Substitutions in a minibinder for a phosphomevalonate dehydratase small subunit-like protein

Target sequence: MKKVILHGRKVVGGCSEGEALVTRDTISGWGGIDAMTGTITERRHELRGQSFKDRVLVFPGAKGSSGTSMVFHTTRLVGSAPRALIYNDMTTKAALSSVLLHVPTVTELDRDPLEVIKTGDWVKVDADNGTVEVTRK

Starting binder sequence: MKVSEALKTLDVEALKEKYGDNEPLKILVEALEELIEFAEDNEEEAEEFFDEVIELLDELEEEVEDNEDVKEFKELLEEVADAAFN

Structure prediction before any mutation:
Amino acid sequence: MKKVILHGRKVVGGCSEGEALVTRDTISGWGGIDAMTGTITERRHELRGQSFKDRVLVFPGAKGSSGTSMVFHTTRLVGSAPRALIYNDMTTKAALSSVLLHVPTVTELDRDPLEVIKTGDWVKVDADNGTVEVTRK
Amino acid sequence: MKVSEALKTLDVEALKEKYGDNEPLKILVEALEELIEFAEDNEEEAEEFFDEVIELLDELEEEVEDNEDVKEFKELLEEVADAAFN
Repeated sequence: MKKVILHGRKVVGGCSEGEALVTRDTISGWGGIDAMTGTITERRHELRGQSFKDRVLVFPGAKGSSGTSMVFHTTRLVGSAPRALIYNDMTTKAALSSVLLHVPTVTELDRDPLEVIKTGDWVKVDADNGTVEVTRK
Repeated sequence: MKVSEALKTLDVEALKEKYGDNEPLKILVEALEELIEFAEDNEEEAEEFFDEVIELLDELEEEVEDNEDVKEFKELLEEVADAAFN
């Protein structure tokens, strides 16, 4: 069983782990997420119909208004939130979403997480140390 | 003054009690420690991040009846921004 370790920048501290859900599409909260189930609903999104609940969500970044962060926070309130976030570049919209979601988040990794991590991999996020440990499923 | 230092002047426990009945504000107040930590680690992005928080409060102000608490909290954060950036 081979492990790969990526290093990046902390956005929100803490440690968490889970199965990865990976997408190359950006995520919008308004009209793009069913907060009750943590399901991506945007019609043209490659993960349409899939839920990020209890997974490590890996994506390029968030789009839409600052209100996207409130939709992500609602997923926390109802128990449909991801366990951790990993995204390529820190933008303030993505960062605000991570803060209000209150889950471990790492960004600006030394290798492209969208190429290294595959959906179904086991991913351990240690945001306090800025590390992402990937175990191939 | 750094944004993180200006934000630390806020009495988070008092704000939790004051705004605890306003669900959107409760969320932001409960997250203030993470907001401060973000600003400490990301001071170059802090002004833009602060603008996103203000934009969120503007959206809430438009969506919520009896939004005086949202307006009050926004004005408080704008005073913090003035202390940090001017």

The target is a phosphomevalonate dehydratase small subunit-like domain-containing protein from the Terrabacteria group, possibly shown as just one domain. Its site includes helical residues (Ser69, Met70, His73, Arg76, Leu77, Thr92, Lys93, Ala95, Leu96, Val99, Leu100), a strand from Arg9 to Val12, and loop residues Met90 and His102.

All structures and binding outcomes here are computed, and none comes from an experiment. Each round alters the parent sequence, the best design so far. The first parent is the 86-residue starting binder, which has no reliable placement on the target.

Q: Round 1 makes N42D in a binder loop and E52Q in helix 4. What happens?

A: The pair brings a predicted loss. One negative charge is added and another removed, but neither design docks reliably, so contacts cannot explain the result.

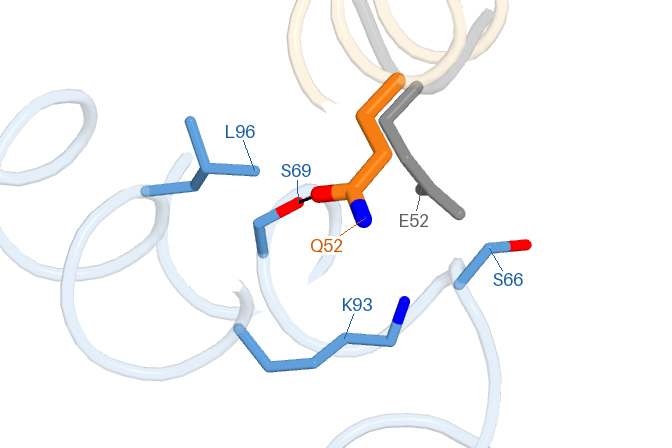
E52Q near target Lys93 and Leu96, with the old side chain gray, the new one orange and target residues blue. Dashes in these pictures mark polar contacts in a single prediction; the text follows the consensus of the predictions, so the two can differ.

Q: What does F49A do in helix 4?

A: It is predicted to impair binding. Alanine gives up a large nonpolar ring, and the binder remains unplaced.

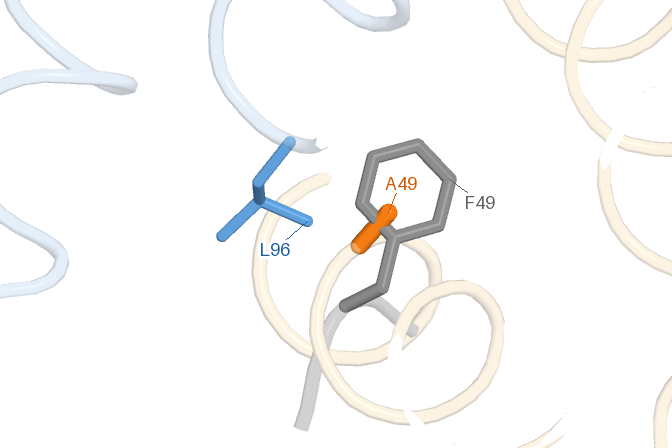
F49A beside target Leu96.

Q: How does L28I fare in helix 3?

A: It ranks worse. Isoleucine branches closer to the backbone and suits helices somewhat less, though without a dependable pose the cause is unknown.

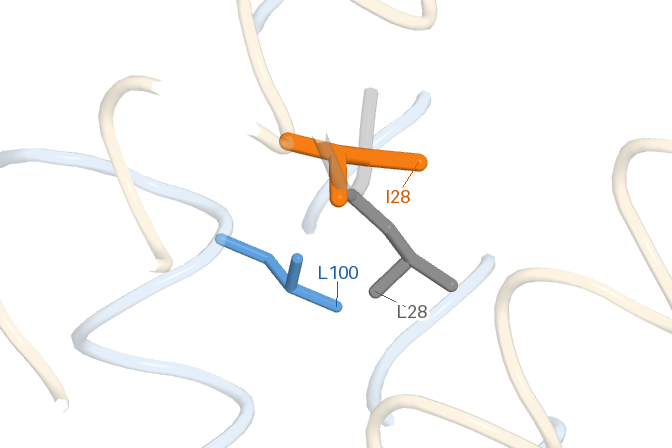
L28I beside target Leu100.

Q: What about P24K with L35V, both in helix 3?

A: The variant comes out behind in the prediction. A rigid proline becomes a flexible, charged lysine and a leucine shrinks, with no settled interface resulting.

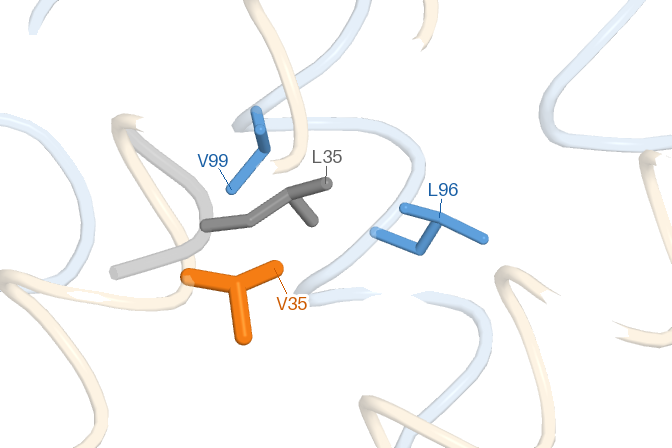
L35V near target Leu96 and Val99.

Q: What is the effect of E52V?

A: It is predicted to be damaging. Trading this helix 4 acid for a small nonpolar group leaves the binder's position uncertain.

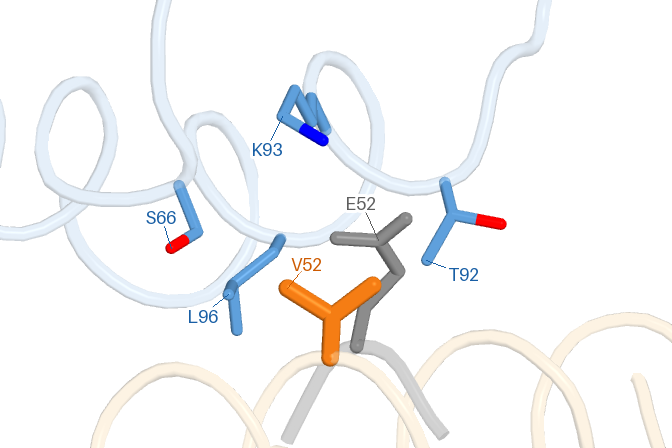
E52V near target Thr92, Lys93 and Leu96.

Q: Round 6 combines E34K and E37Q in helix 3, N42D in the loop and L56M in helix 4. What follows?

A: A predicted loss follows. Three charge changes accompany a more flexible nonpolar side chain, and there are no trustworthy contacts to separate their effects.

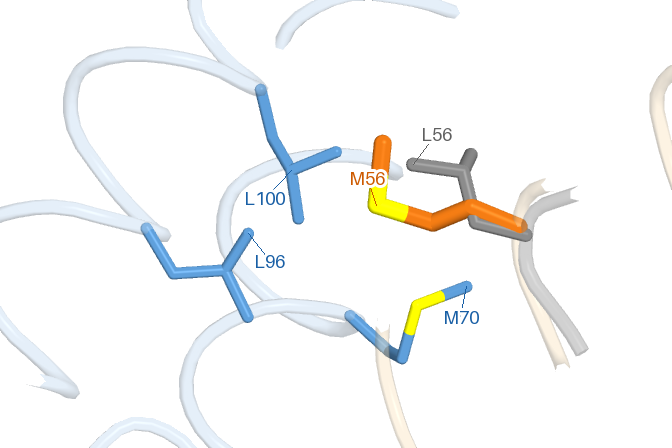
L56M near target Met70, Leu96 and Leu100.

Q: How do E52D and E55R do in helix 4?

A: They rank worse. One acid shortens and the other becomes basic, but the binding geometry is still too uncertain to say why that matters.

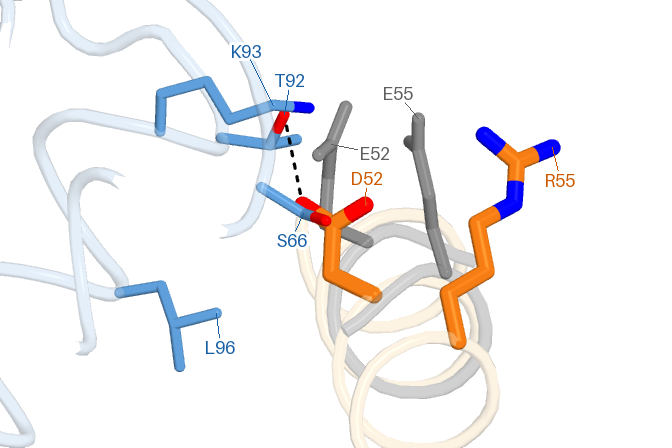
E52D and E55R near target Ser66, Thr92 and Lys93.

Q: And E34L in helix 3?

A: This substitution is predicted to impair binding. Leucine replaces a charge with nonpolar surface, yet no defined pose emerges.

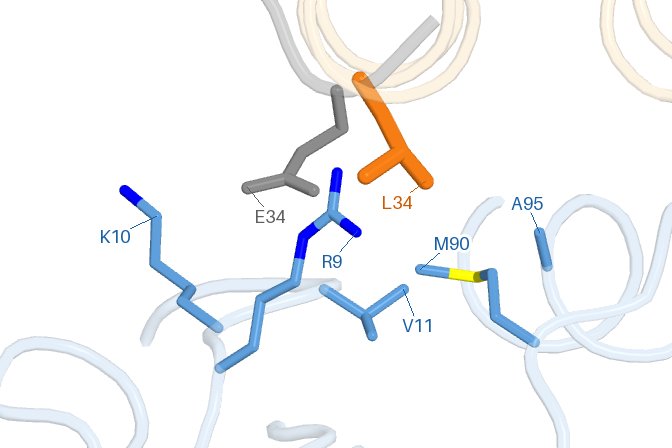
E34L near target Lys10, Val11 and Met90.

Q: What comes of I27W with F38V in helix 3?

A: The pair falls behind in the prediction. Aromatic bulk is added at one position and removed at another, again without reliable docking. The starting binder remains the parent sequence.

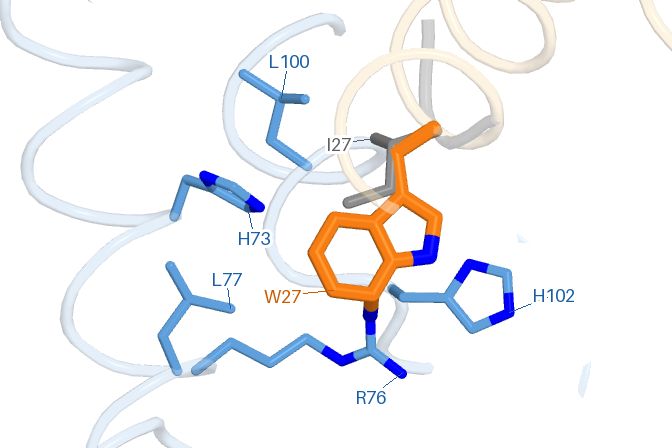
I27W near target His73, Arg76 and Leu77.

Q: Round 10 makes L56F in helix 4. How does it compare?

A: It gives a predicted gain and is carried forward. With Leu56 the binder had no settled position, whereas Phe56 lies against the target's Ser69, Met70, His73, Leu96 and Leu100. The broad, rigid ring probably fills this largely nonpolar patch better than leucine, anchoring the binder across two helical stretches of the target.

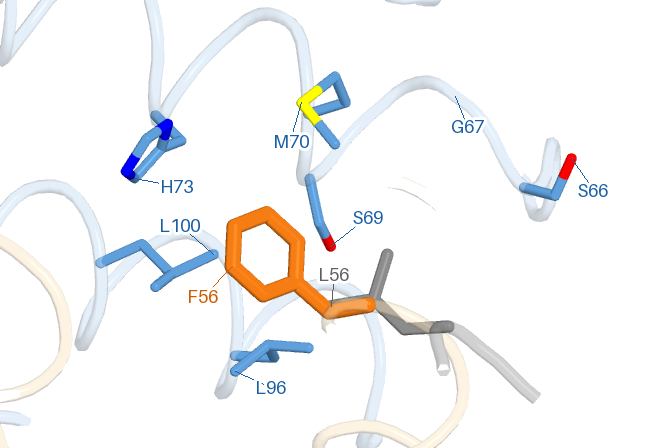
L56F among target Ser69, Met70, His73, Leu96 and Leu100.

Q: What do I27T and F56K do to this parent?

A: They cause a large predicted loss, and the defined pose disappears. The binder's Ile27 had rested on target His73, Arg76 and Leu77, and threonine is smaller and more polar. Lysine replaces the Phe56 ring with a charge that would be costly to bury among methionine and leucines. That seems the likelier cause, although the two substitutions are not separated.

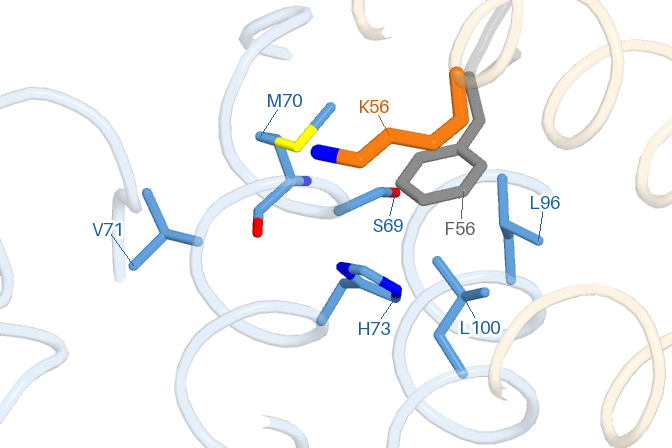
F56K, overlaid on the parent's pose, near target Met70, His73, Leu96 and Leu100.

Q: Round 12 makes E30D and L35F in helix 3, with E52D and F56N in helix 4. What is the result?

A: The variant ranks far worse and no longer docks reliably. In the parent, Glu30 grazes target Arg76 and His102, Leu35 touches Val99, and Glu52 lies against Thr92 and Leu96 while forming a salt bridge with Lys93. Any of the four substitutions could contribute, but small, polar asparagine is a poor stand-in for Phe56. Both variants that remove the ring lose the pose, which suggests it is an anchor.

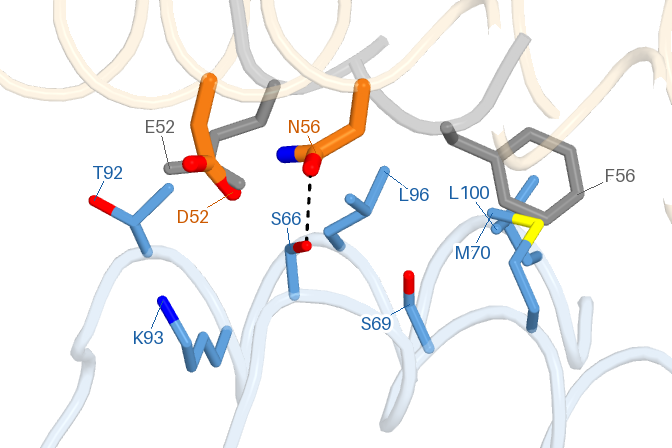
F56N and E52D near target Met70, Lys93, Leu96 and Leu100.

Q: How does F49L fare in helix 4?

A: It is predicted to be advantageous and joins the parent sequence. Phe49 touched target Ala95, Leu96 and Val99, and leucine keeps the first two. Elsewhere, the binder's Glu30 gains a salt bridge with Arg76 and its Pro24 meets Leu77, while Leu28 leaves Leu100 and Glu59 loses a hydrogen bond to Ser66.

The smaller side chain may let the helices settle more favorably. Alanine fared worse here, albeit in the unplaced starting binder, so a medium nonpolar group may fit best.

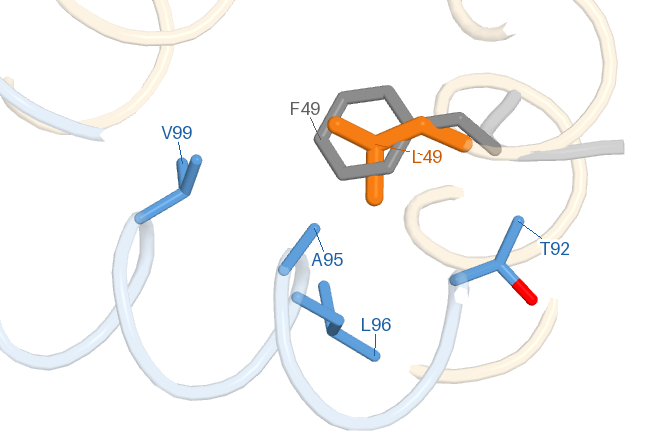
F49L near target Ala95, Leu96 and Val99.

Q: What happens with A31T and E34D in helix 3?

A: Together they give a large predicted gain, and both are kept. The binder's Ala31 simply touched target Val99. Thr31 lies against Val99 and Leu100 and hydrogen-bonds to the Val99 backbone. Asp34 retains the glutamate's contact with Val12 and its packing and hydrogen bond with His102, and also touches Val99.

The binder also gains contacts from Glu30 to His102 and from Glu52 to Leu96, and regains the Glu59 bond to Ser66, while a backbone hydrogen bond between Pro24 and target His73 goes. Threonine's methyl and hydroxyl plausibly suit a nonpolar spot with exposed backbone, and the shorter acid may allow a closer approach. The credit belongs to the pair.

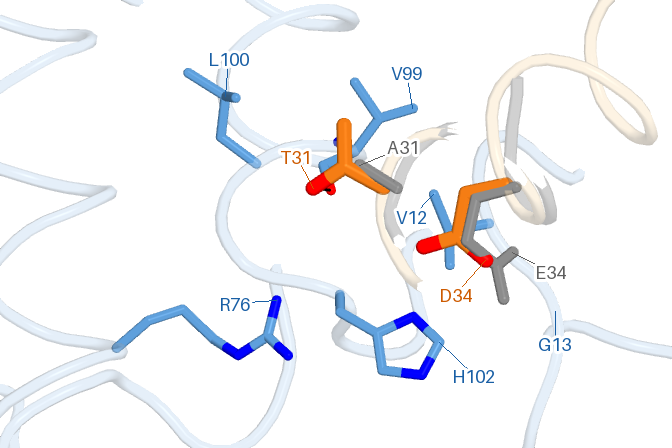
A31T and E34D near target Val12, Val99, Leu100 and His102.

Q: What does E48L do in helix 4?

A: It is predicted to impair binding and is dropped. The binder's Glu48 hydrogen-bonds to target Thr92, whereas leucine only brushes it. A polar interaction seems to be surrendered for little packing in return.

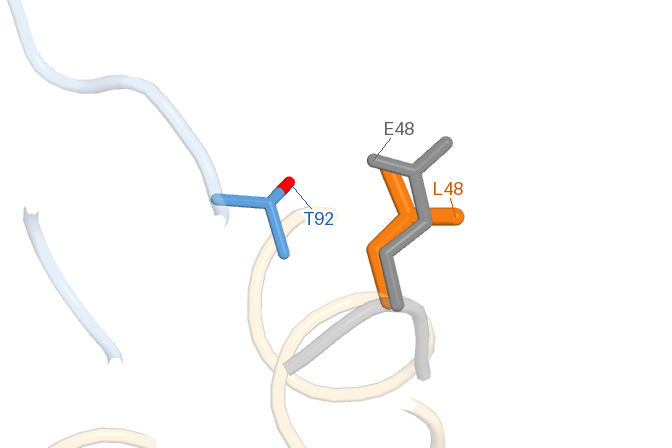
E48L beside target Thr92.

Q: Round 16 makes I27K and L28Y in helix 3, with E52D and E59D in helix 4. How do they rank?

A: The set comes out ahead in the prediction and becomes the parent sequence. The binder's Lys27 keeps isoleucine's packing on target Arg76 and adds a backbone hydrogen bond to it, but gives up Leu77. Tyr28 rests against His73, which leucine hardly reached. Asp52 preserves the packing and salt bridge with Lys93, and trades glutamate's packing on Thr92 and Leu96 for a hydrogen bond to Thr92. Asp59 loses the hydrogen bond and packing with Ser66 and just skims Met70.

Elsewhere in the binder, Thr31 gains a hydrogen bond to Arg76, Leu49 reaches Thr92 and Val53 meets Leu96. The added hydrogen bonds and tyrosine's longer reach may outweigh the losses, but no substitution is isolated. E52D also appeared in two losing combinations, so its own worth is uncertain.

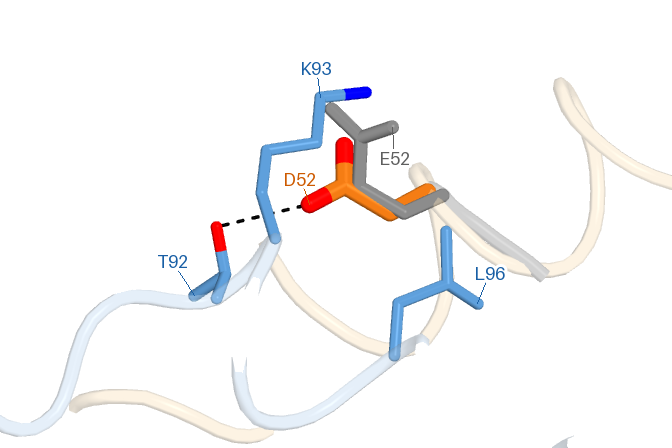
E52D near target Thr92, Lys93 and Leu96.

Q: What is the effect of A14G in helix 2?

A: It is predicted to be tolerated, ranking about the same, and is not adopted. Neither alanine nor glycine steadily touches the target here. The binder's Leu49 loses its contact with target Thr92, with little apparent consequence.

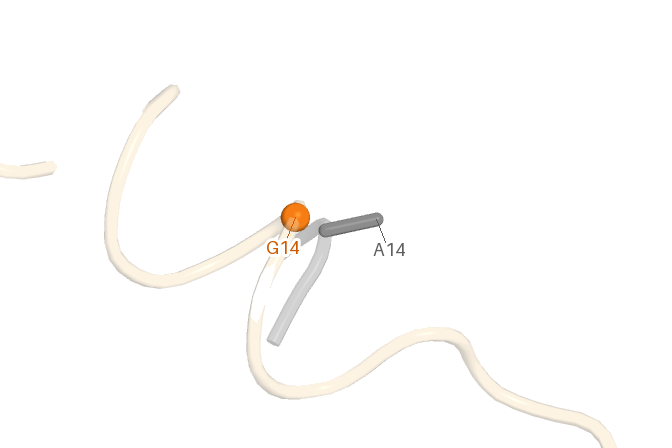
A14G, with no target residue close enough to be drawn.

Q: Which design is best overall?

A: The round 16 design, which ranks far better than the start and has a confidently predicted interface. It carries I27K, L28Y, A31T, E34D, F49L, E52D, L56F and E59D.

Final binder sequence: MKVSEALKTLDVEALKEKYGDNEPLKKYVETLEDLIEFAEDNEEEAEELFDDVIEFLDDLEEEVEDNEDVKEFKELLEEVADAAFN

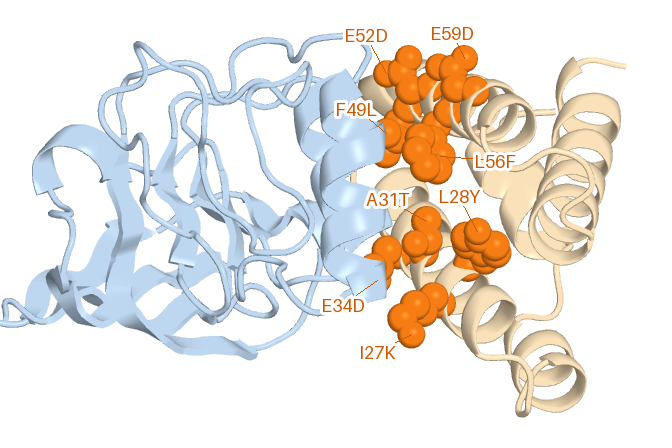
The final complex, with the target pale blue, the binder pale orange and side chains that differ from the start as orange spheres.

Q: What does this target want from a binder?

A: The predictions favor a nonpolar center presented by helices 3 and 4. The best-supported feature is phenylalanine at binder position 56, against target Met70, His73 and Leu100. Leucine at 49 is preferred to phenylalanine beside Ala95 and Leu96. The binder's Tyr28, Phe38, Val53 and Leu60 extend the modelled packing, though none is tested alone.

Around that center, the predictions favor polar partners: threonine at 31 together with aspartate at 34 for the target's Val99 and His102, and a hydrogen-bonding glutamate at 48 for Thr92. Binder acids meet the target's basic residues, with Glu30 at Arg76, Glu37 and Asp41 at Lys10, Glu45 at Arg9, and Asp52 and Glu55 at Lys93, although these pairings are not individually tested in the docked binder. The predictions argue against leucine at 48 and, from combined substitutions, against charged or small polar side chains at 56.